# Designing a minibinder against a Flavobacteriaceae response regulator

This site asks a binder to cover an oily patch of methionine, isoleucine and aromatic side chains while accommodating the acids and bases around its rim. Burying hydrophobic surface is generally favorable, but taking water away from a charge is costly unless a polar partner replaces it.

The target is the CheY-like receiver domain of a Flavobacteriaceae response regulator that also has AAA-type ATPase and DNA-binding domains.

Target sequence: MKRILIVDDDRIIGEMLKYMFNFRGFEVWVTANAGEAYHTILQQKIELIILDKFLAGLDGIALCTTLTTNKNTAHVPVIMMSAHPEIKMECLRAGASAFISKPFEMNTLFENIEKVLGK

Starting minibinder: SLIDKYFNLNKAYKKKIFKDKGVAFKFIKLLKEKQEEIKQLAKEGKITEEEANDEIDDIMMFLEEIEDILNQ

The predicted pose of the binder on its target:
Amino acid sequence: MKRILIVDDDRIIGEMLKYMFNFRGFEVWVTANAGEAYHTILQQKIELIILDKFLAGLDGIALCTTLTTNKNTAHVPVIMMSAHPEIKMECLRAGASAFISKPFEMNTLFENIEKVLGK
Amino acid sequence: SLIDKYFNLNKAYKKKIFKDKGVAFKFIKLLKEKQEEIKQLAKEGKITEEEANDEIDDIMMFLEEIEDILNQ
């Protein structure tokens, strides 16, 4: 069972995503806080990180850069999600393993997760 | 809308996930909480009434779909 962290500042949406992922057999943690994200990655031995870029309170591209350049987290792949497809290249330059435009089909998201996890 | 941004779910997937009554009830509760949050944001002037009504309508459609699946 793969261990996934979702970083999303909408608590209600994050909880709904958790149930959808659990239904597909993933073990999921959700946090809205970038500082908590770092500690959760290490403490729960997270194998993949999904970052939703937030316009207020959290710069997901900056967090992606931090995670992909930190010696303790750089081995964990990051998938970026955004409603703004124009930022894809910036996300990939920040070290993201994949970029997914919103809105998306859940099957497409799970296919990207499996590709990133070395399938 | 908010729901469309995160949950472009096909019908087959929705039927599978919401047959689980525990999951369906959790979603219903969360969606109703989201409706109340949206109403409060509109009262505070943080979103327009038109934006709030659009999101509430989308949530109501999702709630009806979950309830239809739950009752099958």

The 72-residue binder meets the target through its N-terminal loop and first two helices. All structures and binding changes here are computed, not measured, with outcomes reflecting how a structure prediction model rates each variant's interface. Every mutation is in the binder, and each variant is built on and compared with the running best, initially the starting design.

## 1. Positions 27 and 30

Problem: What happens on changing phenylalanine 27 to methionine and leucine 30 to tyrosine?

Solution: The variant is predicted to bind far worse and is dropped. In the binder's second helix, Phe27 originally rests on target Met16, Tyr19 and Met20, and Leu30 on target Ile12, Glu15, Met16 and Tyr19. The variant cannot be placed reliably, so a spoiled hydrophobic fit is only an inference.

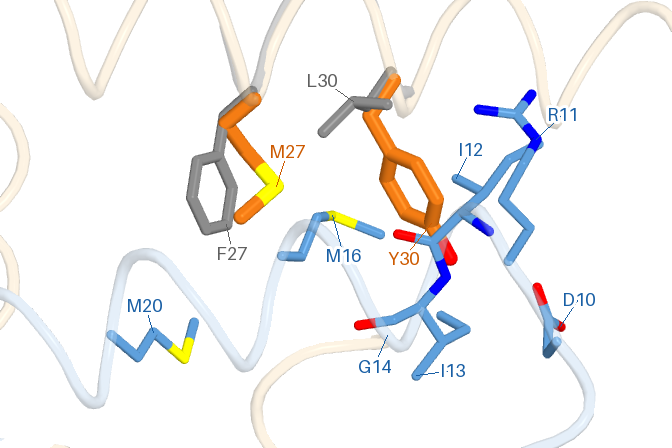
Leucine 30 to tyrosine and phenylalanine 27 to methionine, laid onto the earlier pose, with old side chains gray, new ones orange, and target residues including Ile12, Met16 and Met20 blue. Dashes in these pictures mark polar contacts in a single prediction; the text follows the consensus of the predictions, so the two can differ.

## 2. Positions 13 and 17

Problem: How does the binder fare with tyrosine 13 to phenylalanine and isoleucine 17 to lysine?

Solution: It underperforms badly in silico and is discarded. In the first helix, Ile17 lies against target Met20 and Phe23, which the binder's Tyr13 only grazes. No dependable complex emerges, though a charge on this oily surface is a plausible liability.

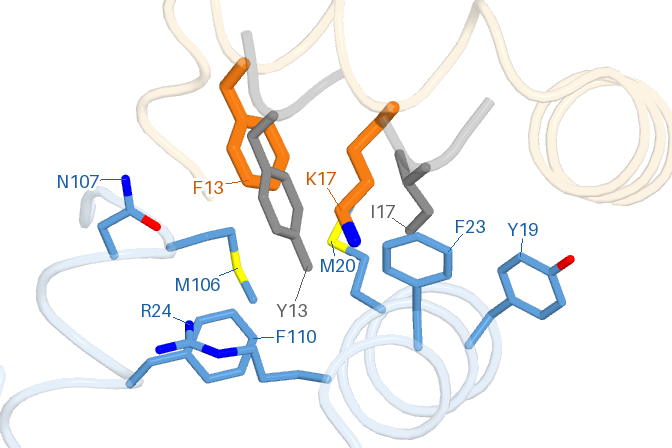
Tyrosine 13 to phenylalanine and isoleucine 17 to lysine, near target Met20, Phe23 and Arg24.

## 3. Positions 13 and 37

Problem: What follows from tyrosine 13 to glutamine and glutamate 37 to threonine?

Solution: The pair is predicted to impair binding and is not kept. Thr37 removes a second-helix acid from beside target Asp10, while Gln13 only brushes target Asn107. Losing the ring's light hydrophobic contacts may outweigh any relief of repulsion.

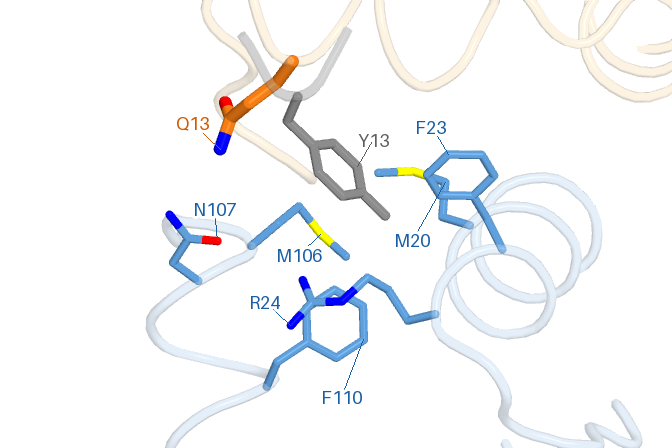
Tyrosine 13 to glutamine, with target Met20, Phe23 and Asn107.

## 4. Positions 7 and 13

Problem: What is the effect of phenylalanine 7 to glutamine with tyrosine 13 to aspartate?

Solution: Predicted binding is far worse, so the running best stands. The loop's Phe7 had covered target Ile13, Met16, Leu17 and Met20. The variant has no trustworthy pose, but both mutations put polar groups where rings faced hydrophobic surface, a likely mismatch.

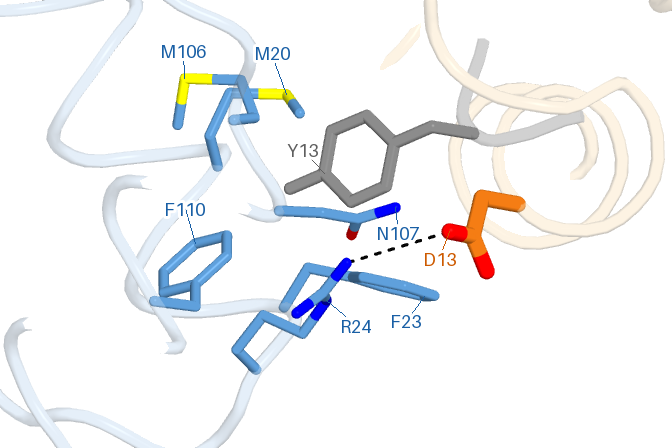
Tyrosine 13 to aspartate, with target Met20, Arg24 and Phe110.

## 5. Positions 5 and 16

Problem: How does binding respond to lysine 5 to valine and lysine 16 to methionine?

Solution: This variant underperforms in silico and is set aside. Val5 in the loop reaches target Ile13, and the binder's Met16, in the first helix, touches target Met20 as well as Phe23. However, the pose shifts: Tyr6 leaves target Ile13, and Phe7 and Phe27 leave target Met20. The new contacts apparently fail to repay the lost aromatic packing.

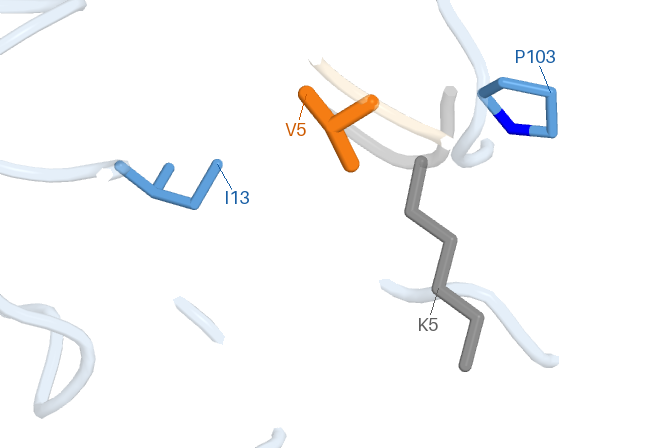
Lysine 5 to valine, with target Ile13 and Pro103.

## 6. Positions 5 and 30

Problem: What results from lysine 5 to asparagine and leucine 30 to isoleucine?

Solution: The variant is predicted to bind worse, and neither mutation stays. Binder position 5 remains peripheral, but Ile30 keeps only target Glu15 among leucine's partners, and neighboring Leu31 loses target Met16. Branching closer to the backbone may fit this helix contact less well.

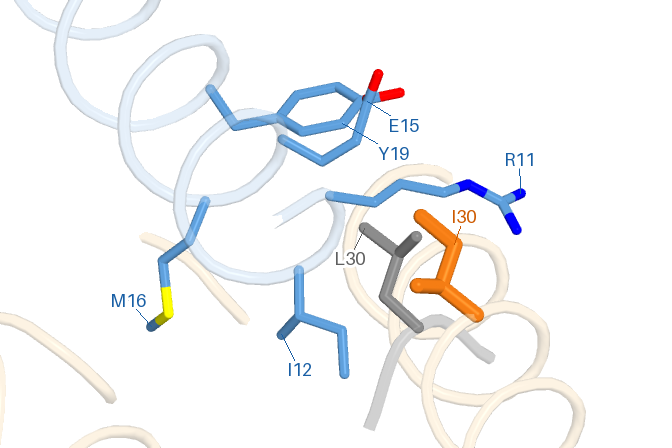
Leucine 30 to isoleucine, with target Ile12, Glu15, Met16 and Tyr19.

## 7. Positions 6 and 30

Problem: What comes of tyrosine 6 to proline and leucine 30 to threonine?

Solution: These mutations are predicted to impair binding severely and are rejected. The loop's Tyr6 had leaned on target Ile13 and Lys102 and hydrogen-bonded to target Asp52 and Lys102. Proline lacks that aromatic ring and hydroxyl, and threonine offers less hydrophobic surface than leucine. Either could matter, but there is no reliable pose to inspect.

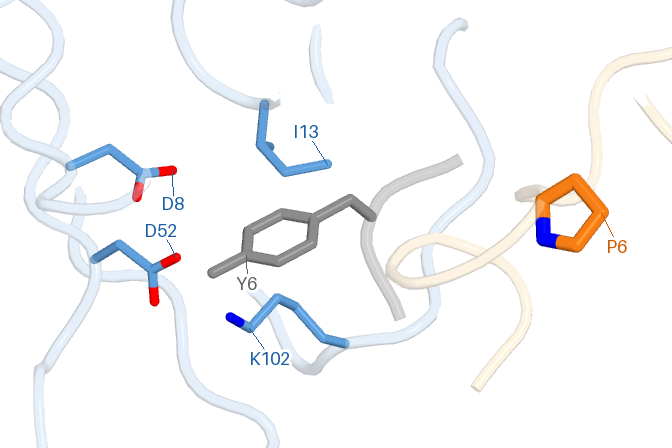
Tyrosine 6 to proline, laid onto the earlier pose, with target Ile13, Asp52 and Lys102.

## 8. Positions 6 and 16

Problem: How do tyrosine 6 to phenylalanine and lysine 16 to arginine affect the design?

Solution: It underperforms in silico, leaving the running best unchanged. Phe6 still meets target Ile13 and Lys102, and Arg16 still meets target Phe23. The hydrogen bonds to target Asp52 and Lys102 disappear, suggesting that the tyrosine hydroxyl is useful among these charged groups.

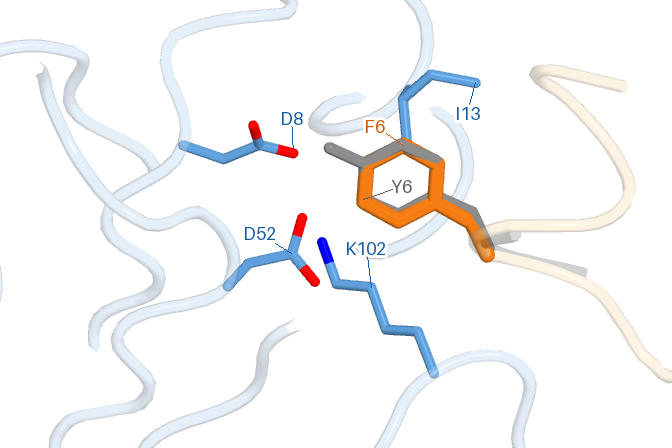
Tyrosine 6 to phenylalanine, with target Asp8, Ile13, Asp52 and Lys102.

## 9. Positions 8 and 27

Problem: What happens with asparagine 8 to aspartate and phenylalanine 27 to valine?

Solution: Binding is predicted to worsen, so both are dropped. The binder's Asp8, in the loop, gains a backbone hydrogen bond to target Phe104 but brings its charge near target Glu105. The smaller Val27 retains only target Met16. Repulsion and reduced coverage could both contribute.

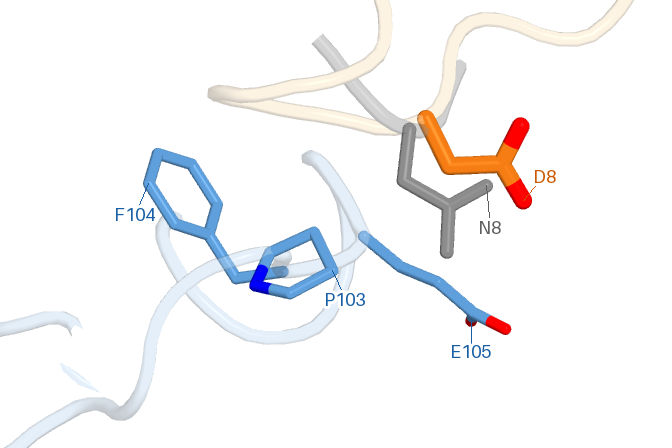
Asparagine 8 to aspartate, with target Pro103, Phe104 and Glu105.

## 10. Positions 6 and 10

Problem: What is the outcome of tyrosine 6 to leucine and asparagine 10 to leucine?

Solution: The variant is predicted to bind worse and is discarded. Both loop leucines settle on target Met20, which Phe7 no longer contacts, and the tyrosine's hydrogen bonds are gone. The leucines seem to displace existing packing rather than extend it.

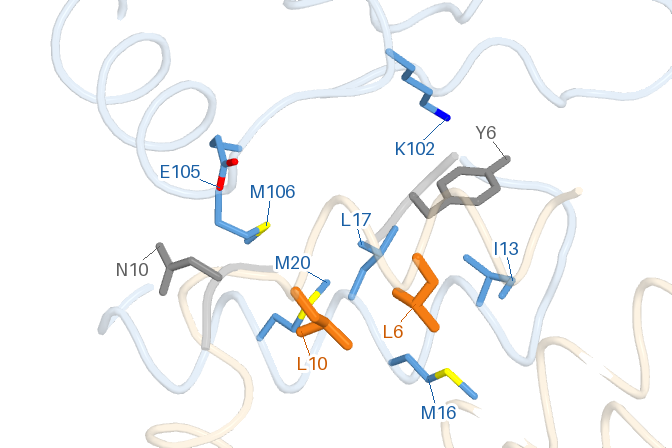
Tyrosine 6 to leucine and asparagine 10 to leucine, with target Ile13, Met20 and Lys102.

## 11. Positions 8 and 16

Problem: How does the binder fare with asparagine 8 to valine and lysine 16 to aspartate?

Solution: It outperforms in silico and becomes the running best. Where Asn8 only skimmed the target, Val8 forms a backbone-to-backbone hydrogen bond with target Phe104, without placing an acid beside target Glu105. Asp16 stays against target Phe23, and Tyr13 closes onto target Met20, although Leu2 loses target Ile13. A better-seated loop may explain the gain, but neither mutation is tested alone.

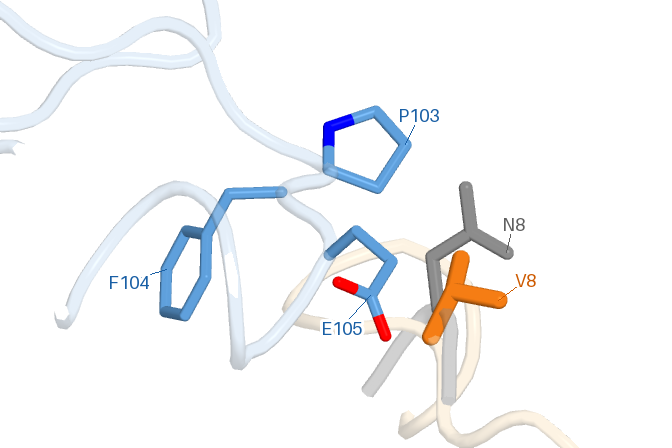
Asparagine 8 to valine, with target Pro103, Phe104 and Glu105.

## 12. Positions 13 and 26

Problem: What follows from tyrosine 13 to glutamate and lysine 26 to tyrosine?

Solution: The combination underperforms in silico and is not retained. Glu13 trades contacts with target Met20 and Phe110 for a salt bridge to target Arg24. In the second helix, Tyr26 keeps target Tyr19 and adds a hydrogen bond to target Glu15. Meanwhile Phe7 loses target Met16, and Leu30 loses target Ile12 and Tyr19, perhaps costing more than the polar links return.

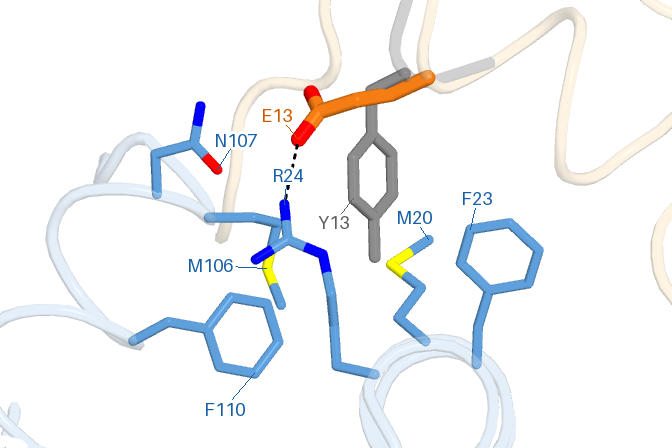
Tyrosine 13 to glutamate, with target Met20, Arg24 and Phe110.

## 13. Positions 13 and 17

Problem: What results from tyrosine 13 to glutamate and isoleucine 17 to leucine?

Solution: This pair is predicted to improve binding, and both are carried forward. Glu13 gives up the ring's packing and hydrogen-bonds to the backbone and side chain of target Asn107, while the binder's Leu17 preserves contact with target Met20 and Phe23. Since variant 12 also carries Glu13, its value may depend on the accompanying mutation, or the leucine may supply the gain.

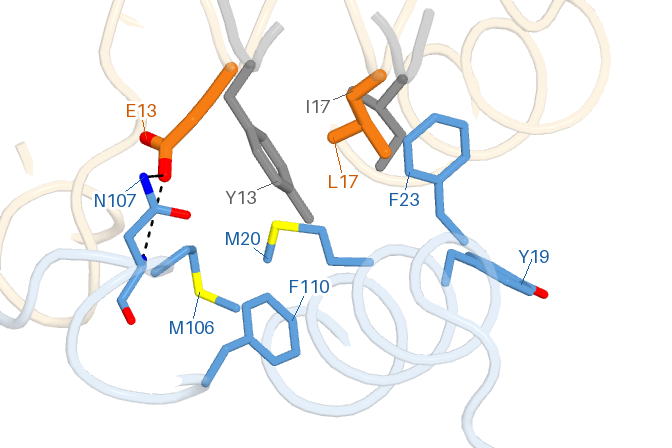
Tyrosine 13 to glutamate and isoleucine 17 to leucine, with target Met20, Phe23 and Asn107.

## 14. Positions 8 and 17

Problem: How does binding respond to valine 8 to isoleucine and leucine 17 to glutamate?

Solution: It is predicted to be far worse, and the variant is dropped. Ile8 keeps valine's backbone hydrogen bonds, now with target Phe104 and Met106, and adds contact with target Pro103. Glu17 remains on target Met20 and Phe23 and forms a salt bridge to target Arg24. These contacts alone do not explain the loss; partly burying a carboxylate might.

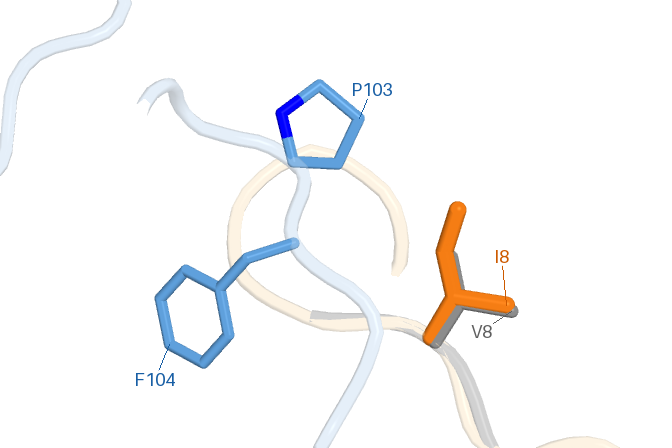
Valine 8 to isoleucine, with target Pro103 and Phe104.

## 15. Positions 4 and 8

Problem: What is the effect of aspartate 4 to serine with valine 8 to isoleucine?

Solution: The variant is predicted to bind better and takes over as the running best. Ile8 holds the backbone bonds while its larger side chain reaches target Pro103 and Glu105. Ser4 in the loop, like the aspartate, hardly meets target Pro103. Elsewhere, Ser1's backbone bonds to target Asp10 and Glu13 pairs with target Arg24, though Phe7 loses target Leu17. Either mutation may help, and the result points to Glu17 as the likely liability in variant 14.

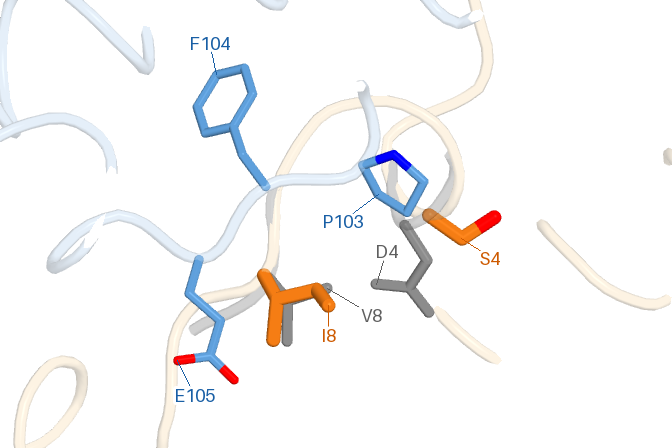
Valine 8 to isoleucine and aspartate 4 to serine, with target Pro103, Phe104 and Glu105.

## 16. Positions 6 and 8

Problem: What comes of tyrosine 6 to leucine and isoleucine 8 to asparagine?

Solution: The design underperforms by a wide margin in silico and is rejected. In the running best, Tyr6 nestles among target Asp8, Ile13, Leu17, Met81, Lys102 and Phe104, hydrogen-bonding to that aspartate and, backbone to backbone, to that phenylalanine. Leu6 instead lies on target Met20, and Asn8 loses isoleucine's packing and backbone bonds. The loop appears to lose its anchorage.

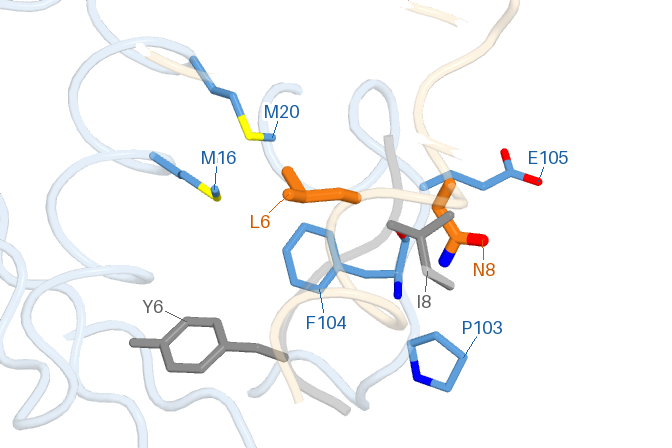
Tyrosine 6 to leucine and isoleucine 8 to asparagine, with the old binder laid onto the new pose near target Met20, Pro103 and Phe104.

## 17. Positions 13 and 16

Problem: What happens on changing glutamate 13 to tyrosine and aspartate 16 to lysine?

Solution: Predicted binding is essentially unchanged, so the running best stays. Tyr13 exchanges polar links to target Arg24 and Asn107 for packing against target Met20, Phe23, Met106 and Phe110. Lys16 touches target Phe23 as aspartate did. Phe7 regains target Leu17, while Ile8 loses its backbone bond to target Met106. The exchanges seem to balance.

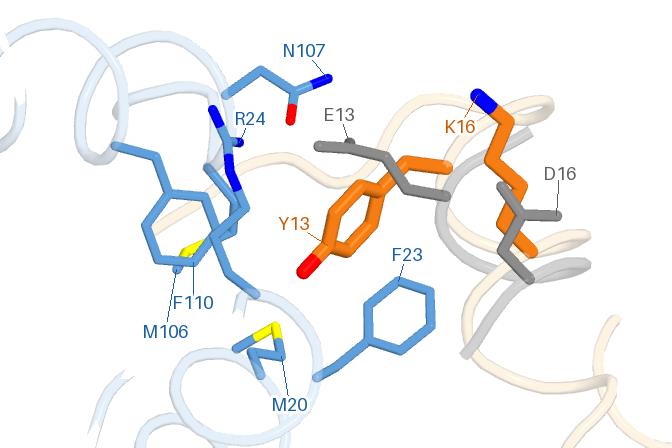
Glutamate 13 to tyrosine and aspartate 16 to lysine, with target Phe23, Arg24, Asn107 and Phe110.

## What this target wants from a binder

The overall best is variant 15, predicted to bind far better than the start, with a confidently modelled interface. It carries aspartate 4 to serine, asparagine 8 to isoleucine, tyrosine 13 to glutamate, lysine 16 to aspartate and isoleucine 17 to leucine.

Final sequence: SLISKYFILNKAEKKDLFKDKGVAFKFIKLLKEKQEEIKQLAKEGKITEEEANDEIDDIMMFLEEIEDILNQ

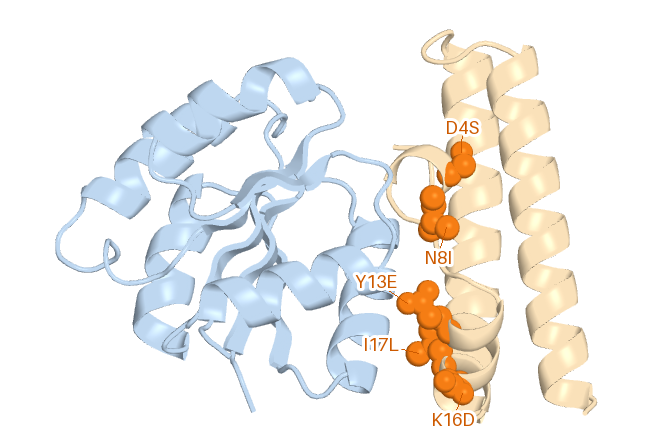
The whole final complex, with the target pale blue, the binder pale orange and side chains that differ from the start as orange spheres.

In the binder's loop, the predictions favor tyrosine at position 6, offering a ring for hydrophobic neighbors and a hydroxyl for a target acid. They favor a branched hydrophobic residue at 8, where the backbone pairs with target Phe104 and Met106.

Across the target's oily helix face, from Ile12 to Phe23, they favor binder phenylalanines at 7 and 27 and leucines at 17 and 30. At the rim, the binder's Glu33 and Lys34 form modelled salt bridges with target Arg11 and Asp10, respectively, though neither is varied. Binder position 13 accommodates either glutamate's polar bonds or tyrosine's packing.

Because the mutations come in pairs, these individual preferences remain inferences. The predictions argue against a charge at binder position 17, against smaller or polar replacements for the aromatics at 6, 7 and 27, and against new contacts that pull those rings or Leu30 substantially off the hydrophobic patch.